Designing a nanobody against a RelE/ParE family toxin

How does a binder hold on to a surface where oily side chains lie right beside charged ones? Covering nonpolar groups is favorable, but covering a charge costs it its water unless a partner is supplied. That is the problem on a largely helical face of our target, a type II toxin-antitoxin system RelE/ParE family toxin from Actinomycetota.

The target sequence is: MTQELRVHSDARREFNDAIDYYERESPGLGLLFTDEVDAGFARIRKHPGAAPQVAKDVRKLVLAKFPYNLIYETREDSLRILAVAHQRKRPYYWRGRR

The starting nanobody is: DVQLVESGGGSVQAGGSLRLSCAASGRFFRRSTMAWFRQAPGKEREFVVAIQVIFGETSYADSVKGRFTISVDNAKDTVYLQMNSLKPEDTAVYYCAARPIIRRSREDYQYWGLGTQVTVSS

Folding the sequences together gives this model.
Amino acid sequence: MTQELRVHSDARREFNDAIDYYERESPGLGLLFTDEVDAGFARIRKHPGAAPQVAKDVRKLVLAKFPYNLIYETREDSLRILAVAHQRKRPYYWRGRR
Amino acid sequence: DVQLVESGGGSVQAGGSLRLSCAASGRFFRRSTMAWFRQAPGKEREFVVAIQVIFGETSYADSVKGRFTISVDNAKDTVYLQMNSLKPEDTAVYYCAARPIIRRSREDYQYWGLGTQVTVSS
């Protein structure tokens, strides 16, 4: 049941903006954020149905150590990261990325 | 310090294939962009391909697009370069290189392997 994980270009941009922000806050913090996101991807691959649904075929995995969520869509042959979303962002701002 | 260890170089006839490997440390590996460069005798070192490991995003030089494929084995912290349809012009020392993901400038790869020779004869 392991599916290919794909990442929307806007989610990549959000990730890159986040690591830049955290690195400016404290050297090395951007790498810790990278580790947390990578661990989140691993959890999504292993248990794609475990995180709560927020829309049809879309789930939200909450990161434990940073105020971010991974928003992902489940598809028949793949998993797709729609957003690396700061928790203060407007809900569902990513829905146009489907 | 991070060490990058290349392997898989050798001699092959034109039209043949080789697979290069580059092993790196685990936490650095997923935090990095990995790349292959090559340098033929008397020429400047040139970019071949890169991959941002966490996302698998790739970028290829035009001269190798369609013939070379980069891939990642996260279990072994290893990047592979599959080289198909090799030409004599591909003869070079191939270097594995890495830069941290947080240094998003394209200017500098900080870590380099010692290189592996690829020779393509006609």

Numbering runs sequentially along each chain, with no antibody scheme. Every structure here is computed, and every change in binding is a model's judgment of the interface rather than a measurement. Each step alters the current lead, the best design so far, and is compared with it.

What happens if we begin in the binder's CDR3 with I102T and R106I? Ile102 rests against the target's Glu23, Gly30 and Leu31, while Arg106 has no lasting contact. Predicted binding is improved, and this becomes the current lead. Thr102 keeps those neighbors and adds the target's Ile19, and Ile106 stays off the target. A small, partly polar side chain may suit a spot beside a glutamate, but we cannot divide the credit between the replacements.

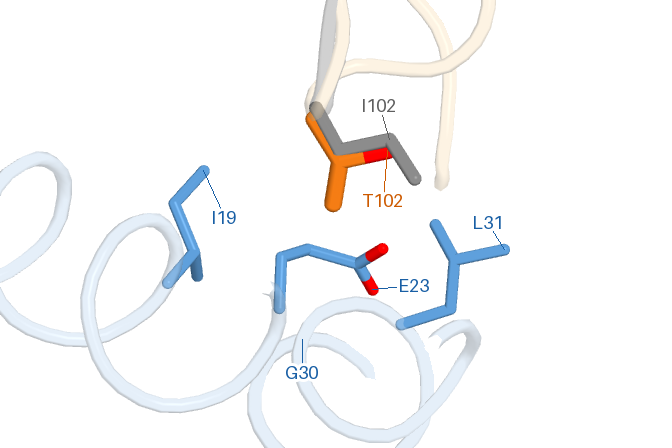
I102T beside the target's Ile19, Glu23, Gly30 and Leu31, with the old side chain gray, the new one orange and target residues blue. Each close-up shows one of several predicted models, with close polar atoms joined by dashes; some don't hold up in repeat predictions, and the text doesn't count them.

What about R103G with R104K? The binder's Arg103 makes no consistent contact, and Arg104 forms a salt bridge with the target's Asp20. Predicted binding is essentially unchanged, so the current lead stays. Lys104 keeps the bridge and Gly103 remains uninvolved, though the binder's Glu57 stops packing on the target's Arg12. Either positive side chain seems able to serve Asp20.

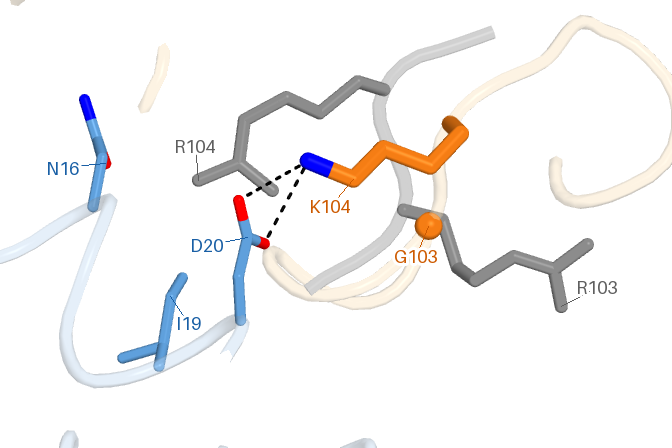
R104K and R103G, with the target's Asp20, Asn16 and Ile19.

How does F55S fare in CDR2? The binder's Phe55 lies against the target's Val7, Arg12, Phe15 and Phe41. The variant is a far poorer predicted binder, and the model cannot place it with confidence. Serine is probably too small and polar to cover this mostly oily patch.

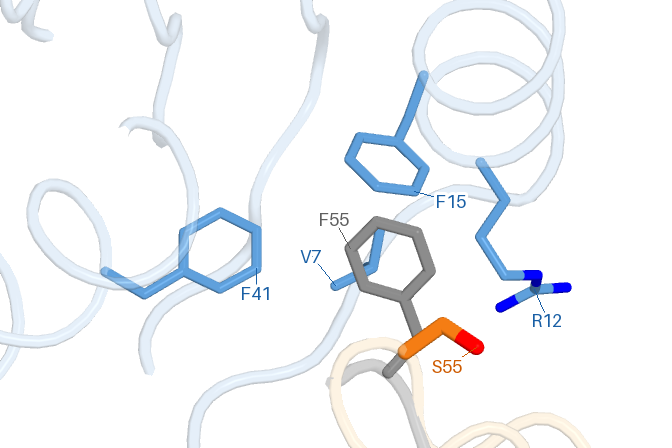
F55S laid onto the earlier pose, with the target's Val7, Arg12, Phe15 and Phe41.

Now to CDR1: what does R31H do? The binder's Arg31 packs against the target's Leu31 and forms a salt bridge with Asp35. Predicted binding is reduced. His31 touches the target's Thr34 and Asp35 without bridging, and the neighboring Arg30 loses its packing on the target's Asp38. Histidine, shorter and mostly neutral, is likely a poor partner for the carboxylate.

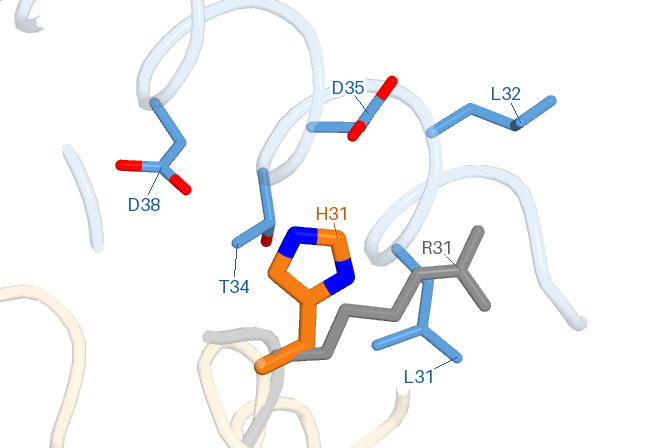
R31H near the target's Leu31, Thr34, Asp35 and Asp38.

Suppose we combine R31K and F55Y, changing both the arginine paired with the target's Asp35 and the ring on its oily patch? Predicted binding drops sharply. Lys31 keeps the salt bridge, but the pose shifts, and Tyr55 holds the target's Arg12 and Phe15 while losing Val7 and Phe41. The binder's Arg30, Gln52 and Ile101 lose contacts too. Suspicion falls on the tyrosine, though this pair alone cannot settle it.

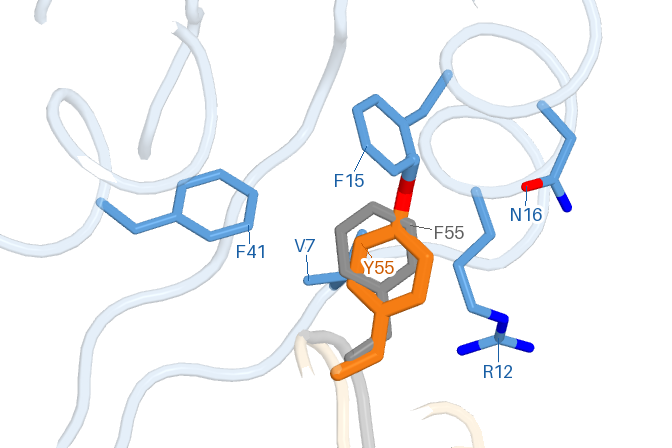
F55Y with the target's Val7, Arg12, Phe15, Asn16 and Phe41.

What would you expect of R30W? The binder's Arg30 packs and forms a salt bridge with the target's Asp38, but also sits near the like charge of Arg45. The result is a much poorer predicted binder, with no reliable pose. Any relief from repulsion is apparently outweighed by losing the bridge or having to fit a bulky ring.

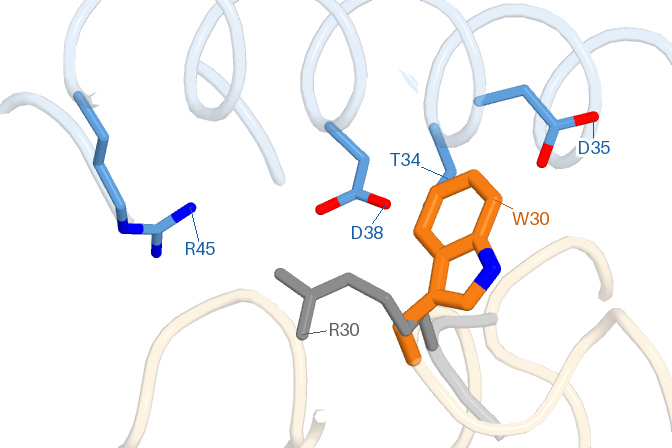
R30W laid onto the earlier pose, near the target's Asp35, Asp38 and Arg45.

And F55Y by itself, adding just a hydroxyl to the ring that touches the target's Val7, Arg12, Phe15 and Phe41? Predicted binding is greatly reduced, and no convincing placement emerges. The hydroxyl may crowd the patch or be buried without a partner. Since tyrosine alone could account for the earlier paired result, the effect of Lys31 remains unknown.

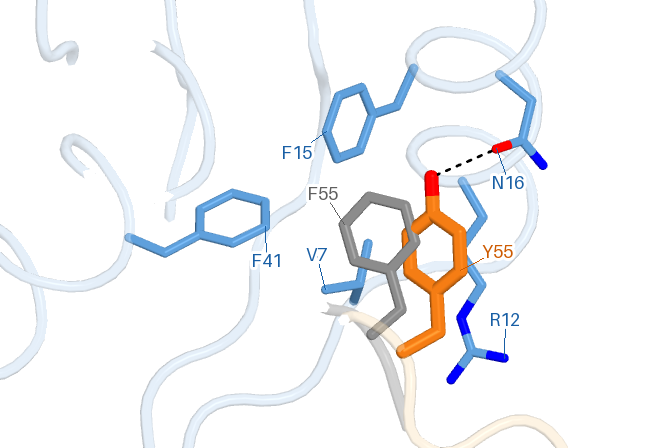
F55Y alone, with the target's Val7, Arg12, Phe15 and Phe41.

What follows from G56L with E57S? The binder's Gly56 has no regular contact, and Glu57 leans on the target's Arg12. This pair gives a better predicted binder and is carried forward. Leu56 makes no persistent contact either, and Ser57 only grazes Arg12, so the contacts do not explain the gain. Replacing a flexible glycine might steady the loop.

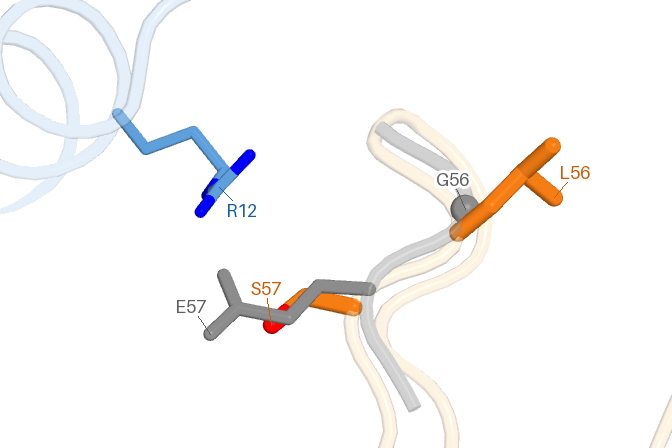
E57S and G56L near the target's Arg12.

How about R31L, putting a nonpolar side chain in place of the arginine that meets the target's Leu31 and Asp35? Predicted binding falls a long way. The binder's new leucine packs against the target's Thr34 and Asp35, with no salt bridge. It probably screens the aspartate from water while offering no charge in return.

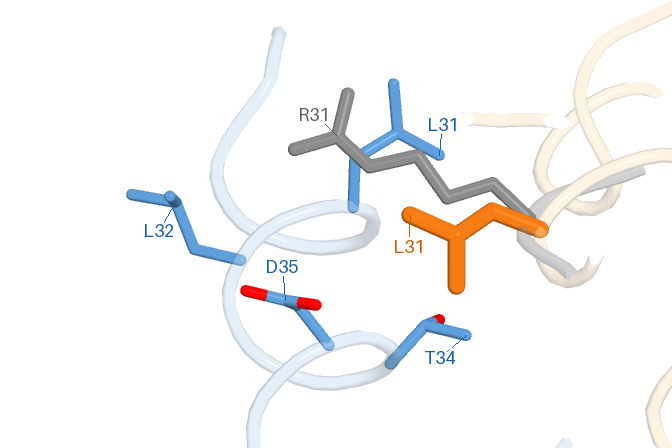
R31L beside the target's Leu31, Thr34 and Asp35.

Where do P100Q and T102S take us? The binder's Pro100 just brushes the target's Leu31, and Thr102 contacts Ile19, Glu23, Gly30 and Leu31. We get a far poorer predicted binder. Gln100 now packs on Leu31, but Ser102 loses Ile19 and Gly30. The missing threonine methyl, the loss of proline's rigidity, or both could be responsible.

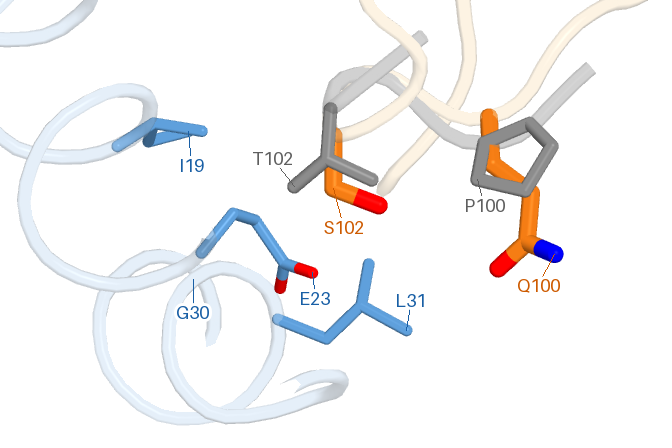
T102S and P100Q, with the target's Ile19, Glu23, Gly30 and Leu31.

What if that same threonine, nestled by the target's Ile19, Glu23, Gly30 and Leu31, grows instead through T102L? Predicted binding is reduced. Leu102 keeps the other neighbors but loses Gly30, even as the binder's Ile54 gains contact with the target's Phe15. A compact side chain branched near the backbone may fit best against the helix here.

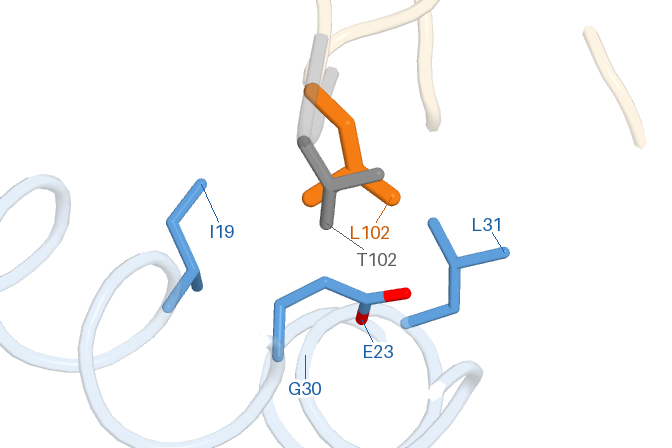
T102L with the target's Ile19, Glu23, Gly30 and Leu31.

What does F55M make of the patch where the binder's phenylalanine meets the target's Val7, Arg12, Phe15 and Phe41? Predicted binding is improved, giving a new current lead. Met55 gives up Val7 but packs on the rest, and both it and Leu56 now form backbone hydrogen bonds to Arg12. The binder's Ile54 gains the target's Phe15 and Thr34, while Thr102 loses Ile19. Methionine is nonpolar like phenylalanine, but its flexibility plausibly lets the loop settle closer.

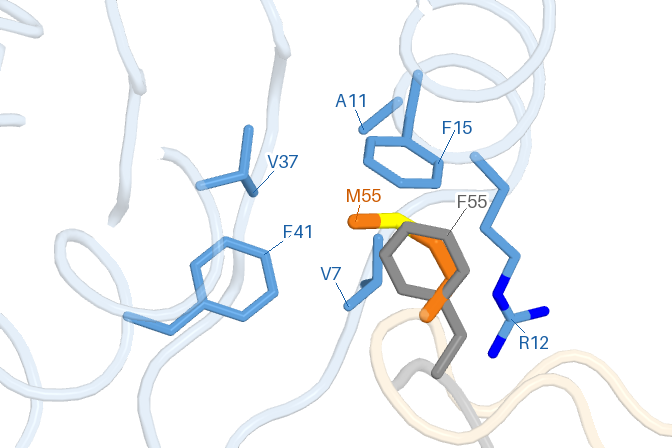
F55M among the target's Val7, Arg12, Phe15, Val37 and Phe41.

Next, how do R31M and L56P fare? The binder's Arg31 bridges to the target's Asp35, and Leu56 has its backbone hydrogen bond to Arg12. Predicted binding is much reduced. Met31 touches the target's Thr34 and Asp35 without a bridge, Pro56 hardly reaches Arg12, and the binder's Ile54 and Arg104 also lose contacts. Either replacement could be costly, since methionine has no charge and proline constrains the backbone.

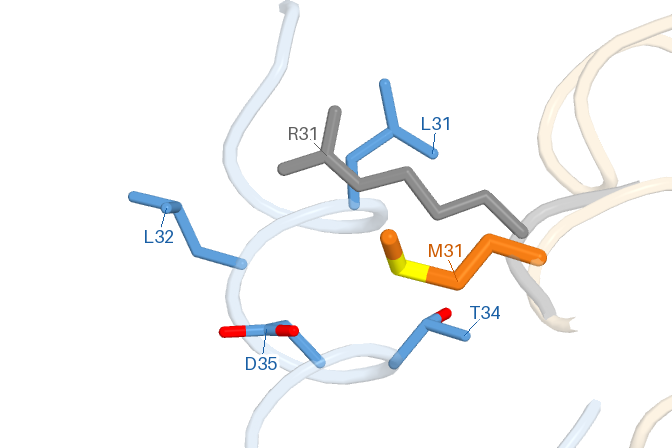
R31M near the target's Leu31, Thr34 and Asp35.

What of L56I with I101S? The binder's Leu56 bonds through its backbone to the target's Arg12, and Ile101 covers Phe15, Ile19 and Thr34. Predicted binding stays about level, and the current lead is kept. Ile56 preserves the hydrogen bond, while Ser101 only skims Ile19. The binder's Thr102 regains Ile19, perhaps compensating, and Arg104 loses its hydrogen bond to the backbone of the target's Asn16. The packing of Ile101 seems less essential than it looks.

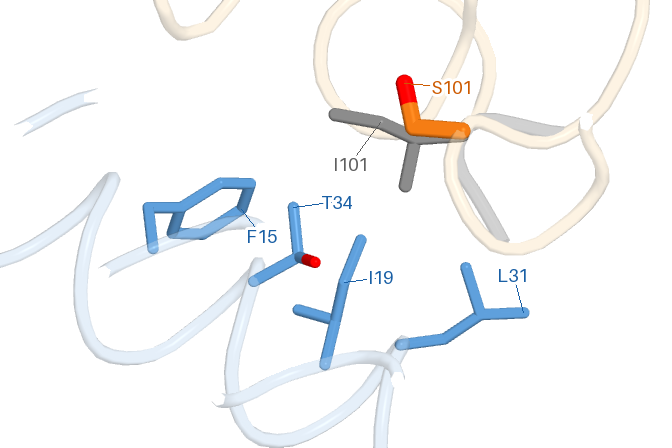
I101S with the target's Phe15, Ile19, Leu31 and Thr34.

What does S57E do, restoring glutamate where the binder's serine scarcely touches the target's Arg12? Predicted binding is about the same, so it is not adopted. Glu57 packs on Arg12 and hydrogen bonds to the target's Asn16, while the binder's Arg104 loses its bond to that residue's backbone. These changes may cancel. The result also hints that Leu56 drove the earlier paired gain, although the loop has changed since.

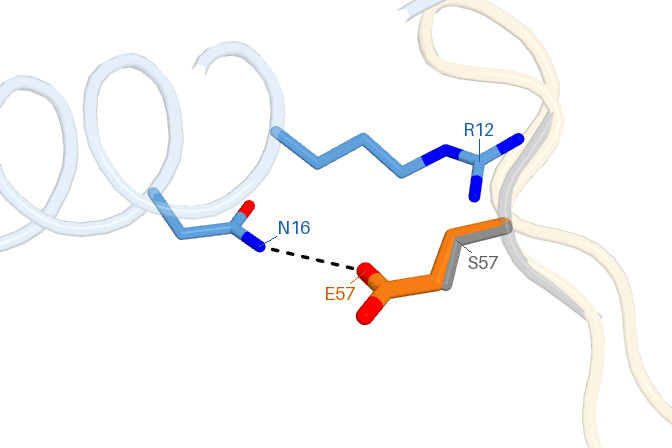
S57E beside the target's Arg12 and Asn16.

Take M55S with I101V: what happens? The binder's Met55 engages the target's Arg12, Phe15 and Phe41, and Ile101 rests on Phe15, Ile19 and Thr34. This is a far poorer predicted binder, for which the model finds no trustworthy pose. Ser55 is the likelier cause, since it had the same effect alone, whereas position 101 tolerated a more drastic replacement.

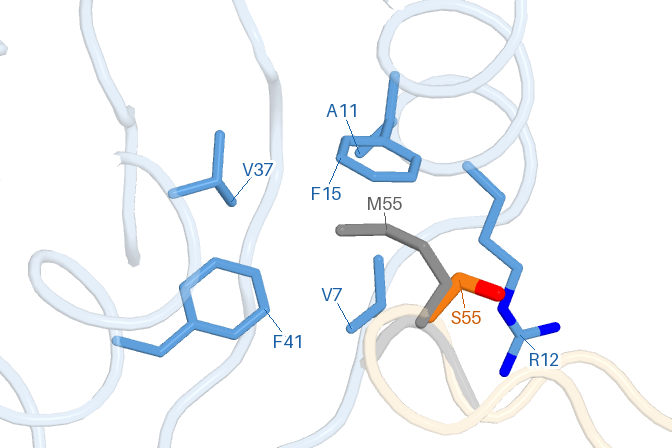
M55S laid onto the earlier pose, with the target's Val7, Arg12, Phe15 and Phe41.

And Q52R, where the binder's glutamine hydrogen bonds to the target's Asn16? Predicted binding is sharply reduced. Arg52 keeps that bond and adds packing on Asn16, but the binder's Ile54 loses the target's Val37, Met55 loses Phe41, and Leu56 loses its bond to Arg12. The longer, charged side chain probably pushes CDR2 out of its seat.

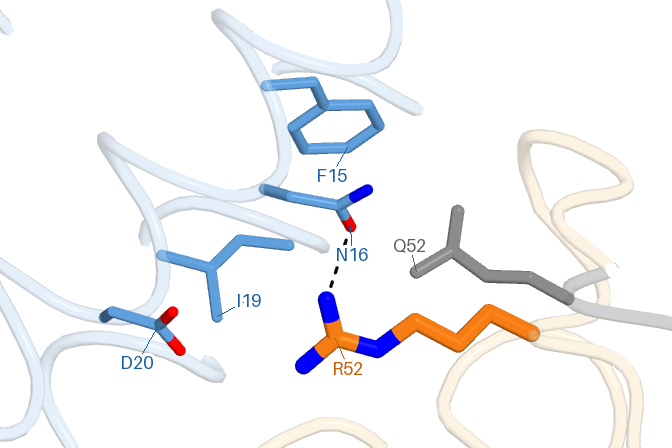
Q52R with the target's Phe15, Asn16, Ile19 and Asp20.

The best design overall carries F55M, G56L, E57S, I102T and R106I. It is a far better predicted binder than the starting nanobody, and its interface is modelled with confidence.

Its sequence is: DVQLVESGGGSVQAGGSLRLSCAASGRFFRRSTMAWFRQAPGKEREFVVAIQVIMLSTSYADSVKGRFTISVDNAKDTVYLQMNSLKPEDTAVYYCAARPITRRSIEDYQYWGLGTQVTVSS

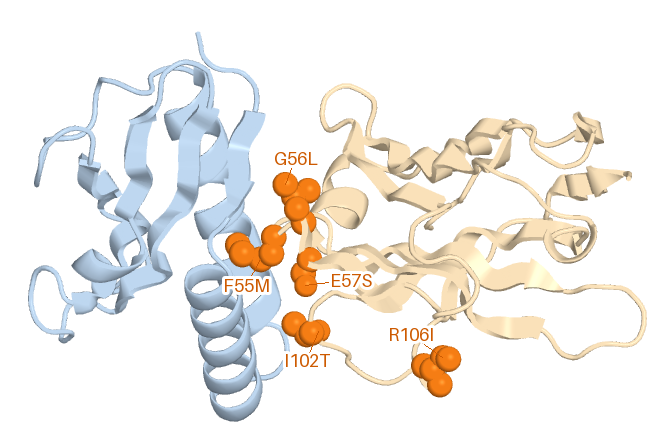
The final complex, with the target pale blue, the binder pale orange and side chains that differ from the start as orange spheres.

So what does this target want? The predictions favor nonpolar cover for its Phe15, Val37 and Phe41, supplied by the binder's Ile54 and a flexible Met55, with the backbone at 55 and 56 hydrogen bonding to the target's Arg12. Around that core they favor positive partners for the target's aspartates: Arg30 for Asp38, Arg31 for Asp35, and arginine or lysine at 104 for Asp20. They also favor glutamine at 52 facing the target's Asn16, and a compact threonine at 102 against its Glu23, Gly30 and Leu31. Binder positions 57, 101 and 103 appear more forgiving.

They disfavor serine or tyrosine at 55, tryptophan at 30, uncharged side chains at 31, arginine at 52 and leucine at 102. A new local contact counts for little in these models if it unseats the rest of the loop.